A nanobody against a bacterial VRR-NUC domain-containing protein

The target is a VRR-NUC domain-containing protein from Bacteria, shown here as a sequence that may be a single domain of it.

Target sequence: MPRNMPPTDGYPSEHLEQVQLVAMVEAAYPREAAMLFAIPNGGDRNVLVAVKLKKEGVRRGVPDMFLALPRGGWHGLFIEMKRRRGGVVSREQKEYIAALNAAGYRACVCRGCDEAFEAIRNYLK

Starting nanobody, with residues counted sequentially from the first one shown: DVQLQESGGGLVQAGGSLRLSCAASGSISSLLLTGWWRQAPGKEREFVARIIRSGTRELADSVKGRFTISIDSAENTLALQMNRLKPEDTAVYYCFAFRNRKYWGQGTQVTVSS

The two are predicted to dock like this:
Amino acid sequence: MPRNMPPTDGYPSEHLEQVQLVAMVEAAYPREAAMLFAIPNGGDRNVLVAVKLKKEGVRRGVPDMFLALPRGGWHGLFIEMKRRRGGVVSREQKEYIAALNAAGYRACVCRGCDEAFEAIRNYLK
Amino acid sequence: DVQLQESGGGLVQAGGSLRLSCAASGSISSLLLTGWWRQAPGKEREFVARIIRSGTRELADSVKGRFTISIDSAENTLALQMNRLKPEDTAVYYCFAFRNRKYWGQGTQVTVSS
């Protein structure tokens, strides 16, 4: 099944949640928003593009977004975006998140833009 | 598009109170962020207070304990109760909303005399 099929359960796609989060953070924290960026991972692509990206350093399990601002002794916040319901956190994602937290970053899974926005708000306090 | 109209600004003595209101053209409950920003002469526009869709309220440190933000669902208005006003609260106050993009009111002047 293509990964970009619209969900059938009425909840927004992971893409829509991430788009909304980015716009919401730009509206609420305009100075800090410049340091929030997406880490390209996934989407439909042919084998040649996938090999190229892997050679360029794309890694399985890396969270979708990074806020590159240190706060409270942490070196930044990584966010793995998921749908409000139905999103799966892979073993690689769990392992990478654990490694990031051990290395001095905050890293978490957020289900929907509201949860991700609250994580950012709490991190920026 | 969301249209925002502020009211309640004016002149008040230090230590006094004012209540600002913001009427919205659509349901306030559908908005992701609603709040207030202000701009004093010679300064950049600064955050004052907001309500996030989750219900969480956030206030700037400079107004915590003095200002309260609320939504009146029956009147579909956002309110800012400003108590113990100081001359440094003097500014144009802008109602702010976000749904798919940012929406701003035209602003209402608040002047606090010493």
């Amino acid at each position: 099944m293509p990964r970009n099929m619209p969900p059938t359960d009425g909840y927004p796609s992971e893409h829509l949640e991430q788009v909304q989060l980015v716009a919401m953070v730009e509206a609420a924290y305009p100075r800090e928003a410049a340091m929030l960026f997406a880490i390209p991972n996934g989407g439909d692509r042919n084998v040649l593009v996938a090999v190229k990206l892997k050679k360029e350093g794309v890694r399985r399990g890396v969270p979708d977004m990074f806020l590159a601002l240190p706060r409270g002794g942490w070196h930044g916040l990584f966010i793995e975006m998921k749908r409000r319901r139905g999103g799966v956190v892979s073993r690689e994602q769990k392992e990478y998140i654990a490694a990031l937290n051990a290395a001095g970053y905050r890293a978490c899974v957020c289900r929907g833009c509201d949860e991700a926005f609250e994580a950012i708000r709490n991190y920026l306090k | 598009d969301v249209q925002l109209q502020e009211s309640g600004g004016g002149l008040v003595q230090a230590g006094g109170s004012l209540r600002l209101s913001c009427a919205a053209s659509g349901s306030i409950s559908s908005l992701l962020l609603t709040g207030w920003w202000r701009q004093a002469p010679g300064k950049e526009r600064e955050f004052v207070a907001r309500i996030i869709r989750s219900g969480t309220r956030e206030l700037a440190d400079s107004v915590k304990g003095r200002f309260t933000i609320s939504i009146d669902s029956a009147e579909n208005t956002l309110a800012l109760q400003m108590n113990r006003l100081k001359p440094e609260d003097t500014a144009v106050y802008y109602c702010f909303a976000f749904r798919n993009r940012k929406y701003w009111g035209q602003g209402t002047q608040v002047t606090v005399s010493s």

The structures and the effects on binding described here are all computed, best read as reasonable guesses from a structure prediction model and not as measurements.

The first variant joins three swaps, S29→D/L32→W in CDR1 and K102→Q in CDR3, and its predicted affinity rises. L32 packs on the target's Q20 and M24; W32 packs on M24 and F117 and hydrogen-bonds to D114. D29, like S29, has no steady contact, and Q102 keeps K102's packing on A27. Elsewhere, binder E58 gains a salt bridge with the target's R121, F98 reaches Q20, and the backbone of R99 hydrogen-bonds to Q20, while L33 gives up M24 and F117. The larger aromatic ring at 32 probably helps, but the three swaps arrive together and cannot be ranked. All three are carried forward.

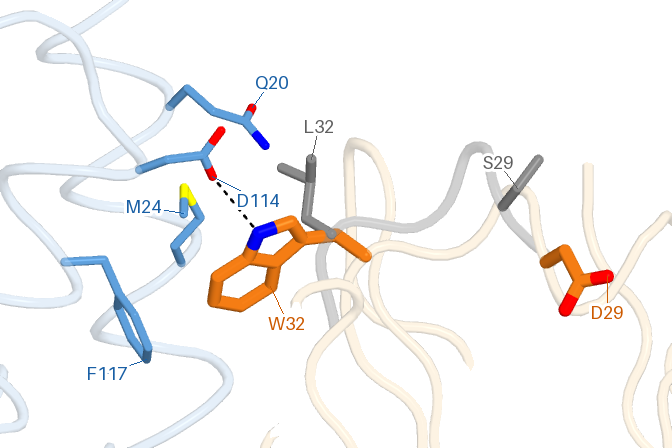
Binder swaps L32→W and S29→D, with the old side chains in gray, the new ones in orange and the target's Q20, M24, D114 and F117 in blue. Each close-up shows one of several predicted models, with close polar atoms joined by dashes; a bond that most other predictions lack is treated as absent in the text.

Next, F96→L/F98→P/R99→T changes three neighbors in CDR3. The combination is predicted to be badly damaging, and the model no longer places the binder with confidence. In the running best, F96 packs on the target's A27, F98 packs on Q20, A23, M24 and A27, and the backbone of R99 hydrogen-bonds to Q20. Losing two aromatic rings from a largely nonpolar patch is a likely cause, though the variant does not separate the swaps.

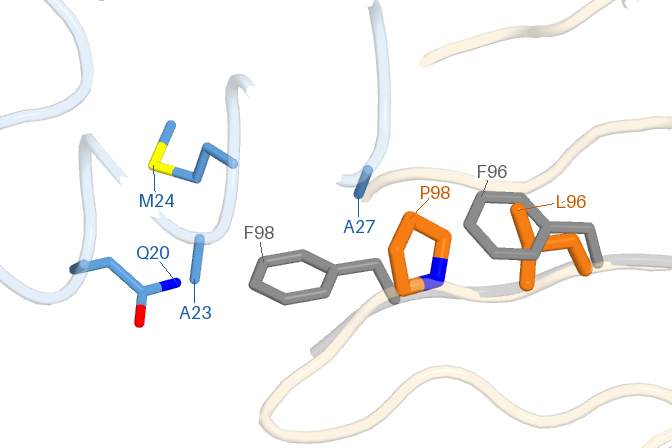
Binder swaps F98→P and F96→L, laid onto the earlier design's pose beside the target's Q20, A23, M24 and A27.

R57→T, in CDR2, comes alone, and predicted affinity falls steeply. R57 has no steady contact with the target to lose, and the variant yields no dependable pose to compare. The contacts therefore do not explain the result; an indirect effect on the binder's own loop is possible but not shown.

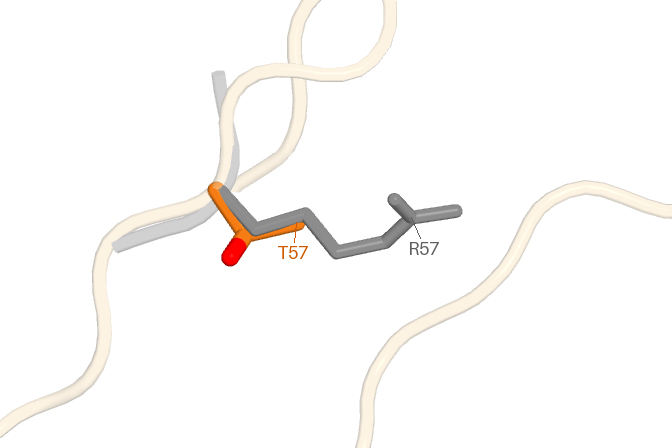
Binder swap R57→T, laid onto the earlier design's pose, with no target residue close enough to be drawn.

L33→G strips the side chain from a CDR1 position that packs on the target's A28. It is predicted to be severely damaging, again without a trustworthy pose. Glycine has no side chain with which to replace leucine's nonpolar contact, which may account for much of the loss.

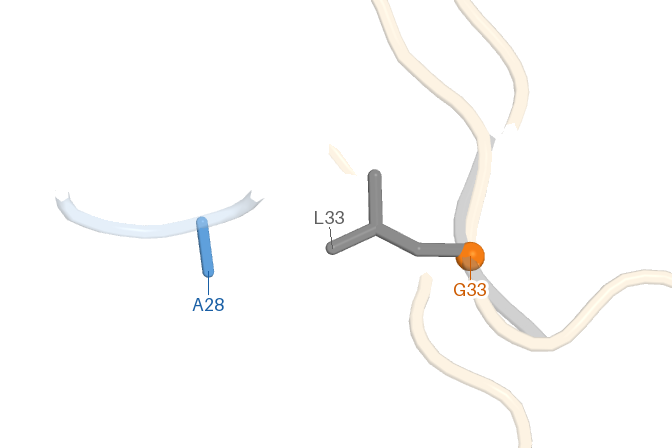
Binder swap L33→G, laid onto the earlier design's pose beside the target's A28.

R99→N exchanges a long, charged CDR3 side chain for a short, neutral one, and predicted affinity falls, though less drastically than in the preceding variant. In the running best, R99 meets the target's Q20 through a backbone hydrogen bond. N99 has no steady contact, and the whole binder settles in a different pose. Since asparagine has a backbone too, the lost bond more likely reflects that shift than a missing side-chain contact.

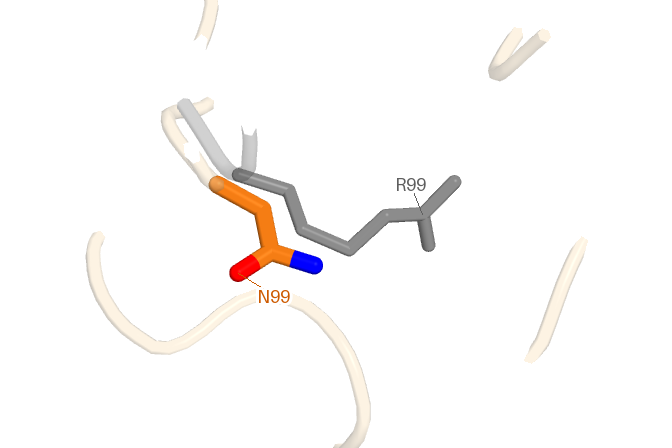
Binder swap R99→N, with the old binder laid onto the new pose and no target residue close enough to be drawn.

E58→K reverses the charge at a CDR2 position, and the swap is predicted to be strongly damaging. E58 hydrogen-bonds to the target's Y29, packs on R121 and forms a salt bridge with it. No confident placement emerges for K58, but a positive lysine cannot form that salt bridge and would be expected to repel the arginine.

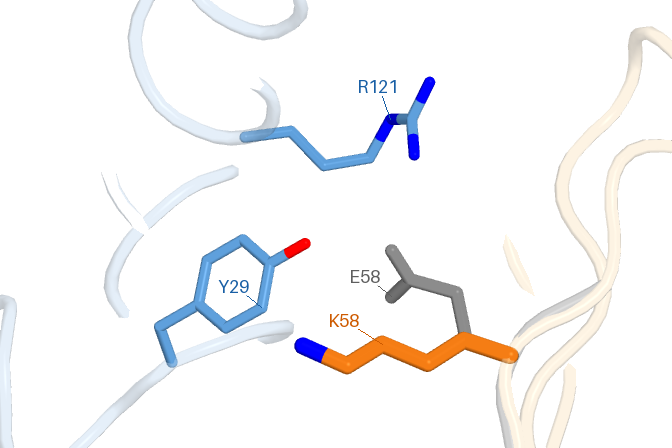
Binder swap E58→K, laid onto the earlier design's pose beside the target's Y29 and R121.

L33→T returns to the CDR1 leucine that packs on A28, this time leaving a smaller, more polar side chain. Predicted affinity again drops sharply, and the binding mode is left unresolved. Together with the glycine result, this suggests that the position needs nonpolar bulk, which threonine supplies only in part.

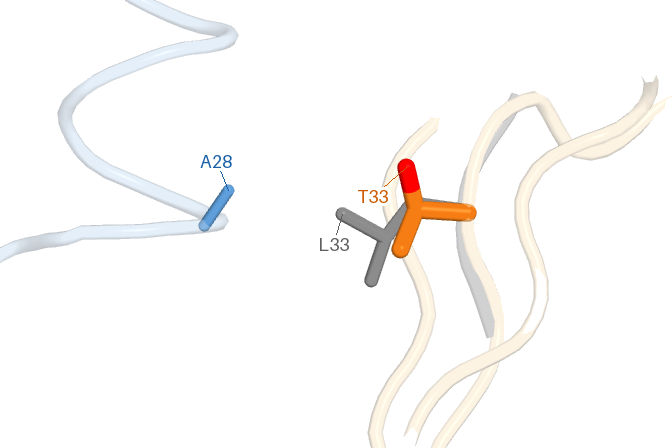
Binder swap L33→T, laid onto the earlier design's pose beside the target's A28.

G55→K puts a long, positive side chain at a CDR2 position that has no steady contact. Predicted affinity rises by a large margin, and the swap joins the running best. K55 itself still makes no steady contact. The visible changes are nearby: R50 and E58 both begin to pack on the target's Y29, while E58 gives up its packing on R121 but keeps the salt bridge. These gains fit the improvement, but the contacts do not show how lysine brings them about.

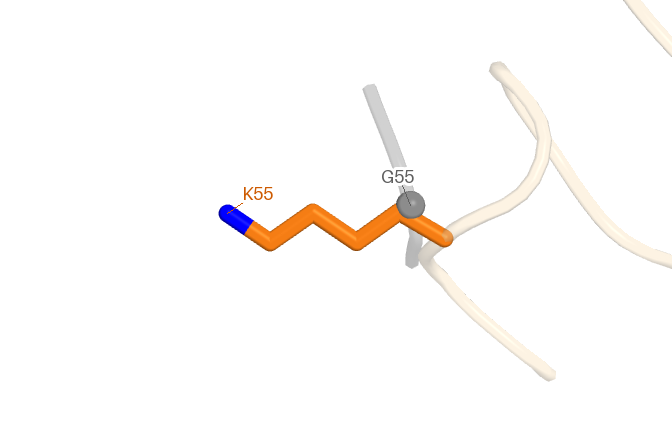
Binder swap G55→K, with no target residue close enough to be drawn.

T56→P changes the next CDR2 residue, and it is predicted to be heavily damaging, with no reliable pose. T56 makes only marginal contact with the target's R121, so little is lost there directly. Proline restricts the backbone, and a disturbed loop is a plausible cause, but the contacts cannot confirm it.

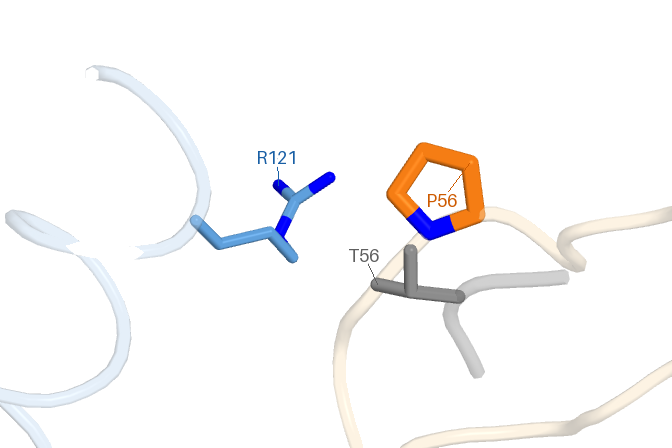
Binder swap T56→P, laid onto the earlier design's pose beside the target's R121.

W32→L restores the starting residue in CDR1 while the other accepted swaps stay in place. Predicted affinity falls steeply. W32 packs on the target's M24 and F117; L32 packs on A28 instead, in a different pose. This isolates position 32 and indicates that, in this background, the broad aromatic side chain matters, probably because leucine offers less surface to the two larger nonpolar residues.

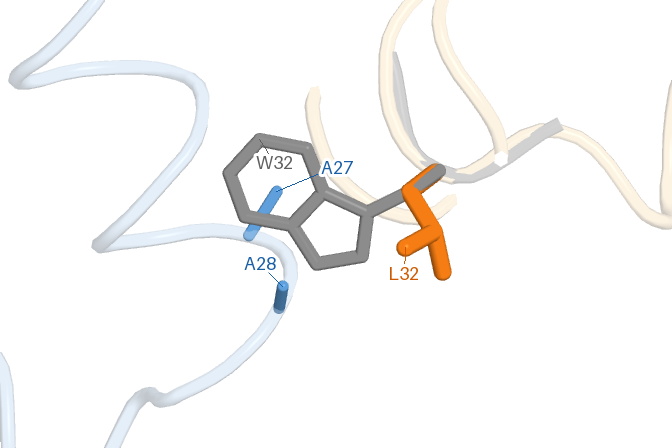
Binder swap W32→L, with the old binder laid onto the new pose beside the target's A27 and A28.

I52→P/R53→K/E58→L alters three CDR2 positions, and the set is predicted to be very damaging, with no settled pose. I52 packs on F117, R53 has only a slight contact with D114, and E58 hydrogen-bonds to and packs on Y29 while pairing with R121. Leucine cannot replace glutamate's charge, so the lost salt bridge is a reasonable suspect, but the proline may contribute as well.

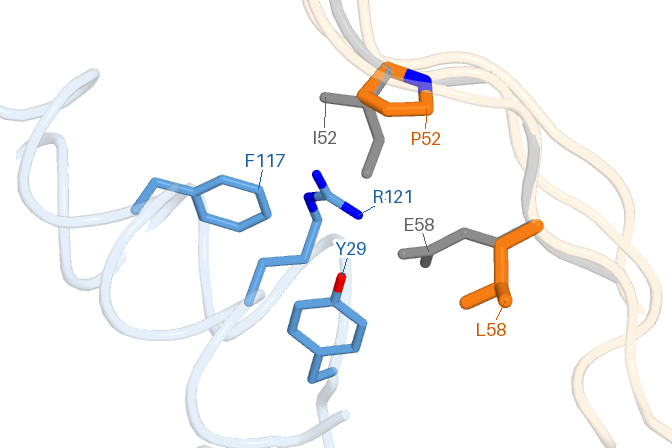
Binder swaps I52→P and E58→L, laid onto the earlier design's pose beside the target's Y29, F117 and R121.

R50→T/F96→L/R99→W spans CDR2 and CDR3. Predicted affinity falls by a wide margin, and the pose is too uncertain to interpret. R50 hydrogen-bonds to the backbone of the target's A28 and packs on Y29, F96 packs on A27, and R99 makes its backbone bond to Q20. Threonine is much shorter than arginine and may fail to cover the same ground, although any of the three swaps could be responsible.

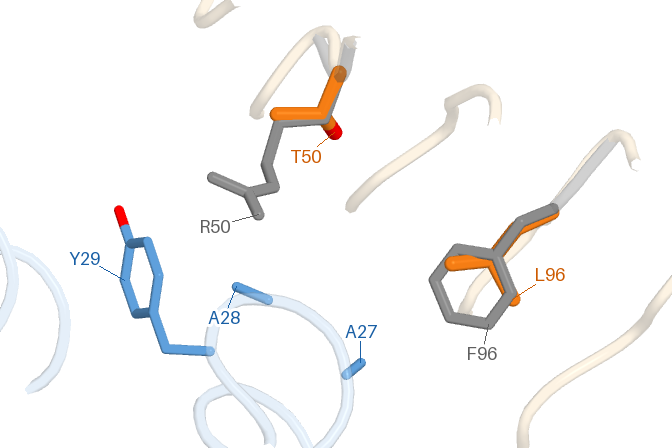
Binder swaps R50→T and F96→L, laid onto the earlier design's pose beside the target's A27, A28 and Y29.

W32→L/L33→T/E58→H changes two CDR1 residues and one in CDR2, and the variant is predicted to be severely damaging. It adopts a different pose: L32 packs on F117, E118 and R121, T33 hydrogen-bonds to D114, and H58 packs on A23. The former contacts of L33 with A28 and of E58 with Y29 and R121 are gone. The new ones evidently do not compensate in the prediction, perhaps because the salt bridge has no replacement.

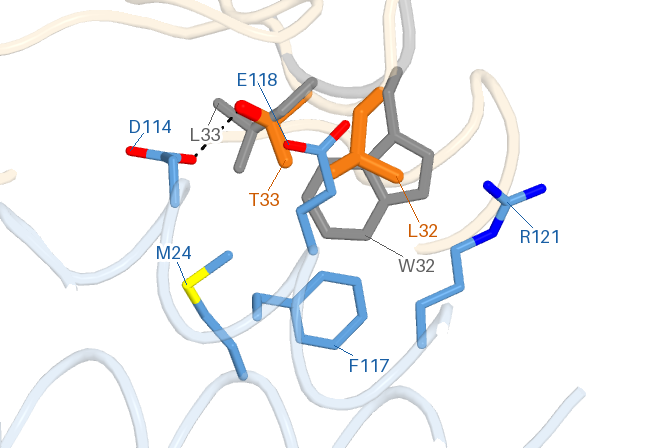
Binder swaps W32→L and L33→T, with the old binder laid onto the new pose beside the target's M24, D114, F117, E118 and R121.

W32→F/R53→P/R99→Y keeps an aromatic ring at 32 while changing one residue in each of the other two loops. Predicted affinity still falls sharply, without a confident pose. W32 packs on M24 and F117, R53 lies at the edge of contact with D114, and R99 reaches Q20 through its backbone. Phenylalanine is smaller than tryptophan, but its share of the loss cannot be separated from that of the other swaps.

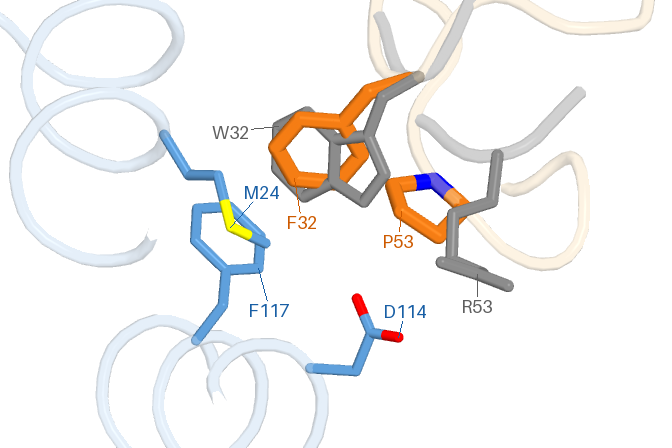
Binder swaps W32→F and R53→P, laid onto the earlier design's pose beside the target's M24, D114 and F117.

W32→K/E58→F/Q102→E changes one residue in each CDR, and the combination is predicted to be highly damaging. The binder shifts: K32 packs on A27 and A28 and hydrogen-bonds to the backbone of A28, F58 packs on Q20, and E102 sits near the target's E118, a pairing of like charges. That repulsion, together with the lost E58–R121 salt bridge, offers a likely but unproven explanation.

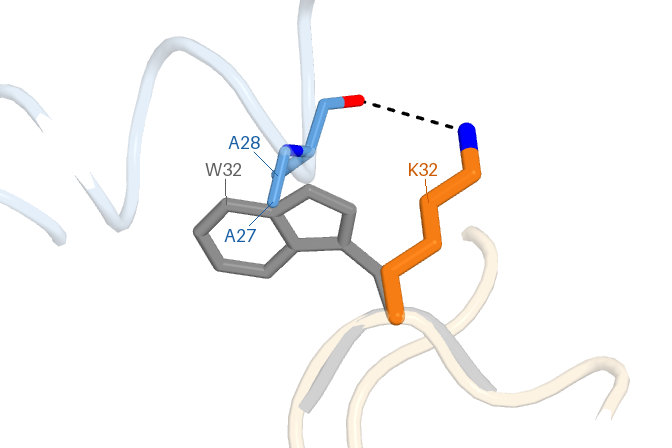
Binder swap W32→K, with the old binder laid onto the new pose beside the target's A27 and A28.

W32→L/R50→F/T56→V combines one CDR1 swap with two in CDR2. It is predicted to be strongly damaging, and no clear pose remains. W32's packing on M24 and F117 and R50's contacts with A28 and Y29 are both at stake, whereas T56 barely meets R121. Phenylalanine cannot make arginine's side-chain hydrogen bond, but W32→L is already damaging alone, so the other swaps' effects stay hidden.

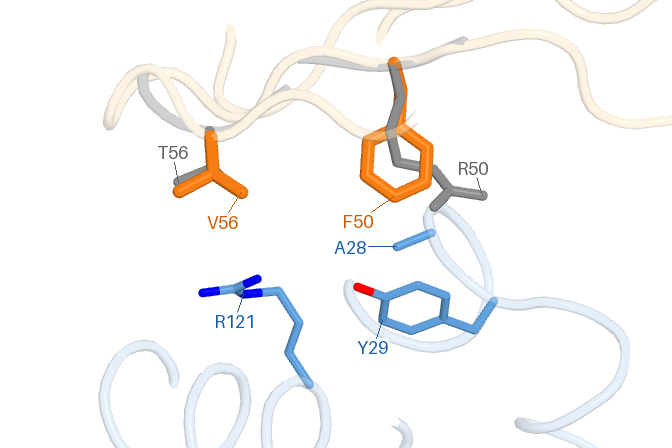
Binder swaps R50→F and T56→V, laid onto the earlier design's pose beside the target's A28, Y29 and R121.

The overall best is thus the design carrying S29→D, L32→W, G55→K and K102→Q, predicted to bind far better than the start, with moderate confidence in its interface.

Final sequence: DVQLQESGGGLVQAGGSLRLSCAASGSIDSLWLTGWWRQAPGKEREFVARIIRSKTRELADSVKGRFTISIDSAENTLALQMNRLKPEDTAVYYCFAFRNRQYWGQGTQVTVSS

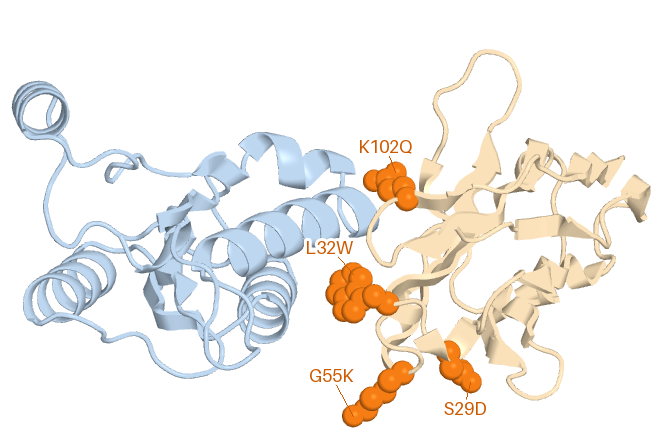
The whole final complex, with the target in pale blue, the binder in pale orange and the side chains that differ from the start as orange spheres.

What the predictions favor for this target is a nonpolar core with polar anchors beside it. Position 32 favors tryptophan against M24 and F117; leucine fails alone, and phenylalanine and lysine fail only in company. Position 33 favors leucine against A28, not glycine or threonine. F96 and F98 cover the alanine-rich surface around A27, and I52 meets F117; their replacements are tested only in combinations, so keeping them is the cautious choice. Position 58 favors glutamate, which serves both Y29 and R121: lysine is damaging alone, and every variant with another residue there does badly. R50 suits the A28 backbone and Y29, though its swaps are never isolated. R99 is best kept, even though its visible contact comes from the backbone. Lysine at 55 is favored and proline at 56 is not, while R57 matters for reasons the contacts leave open. At 102, glutamine is compatible with the best design, and an acid near E118 looks risky.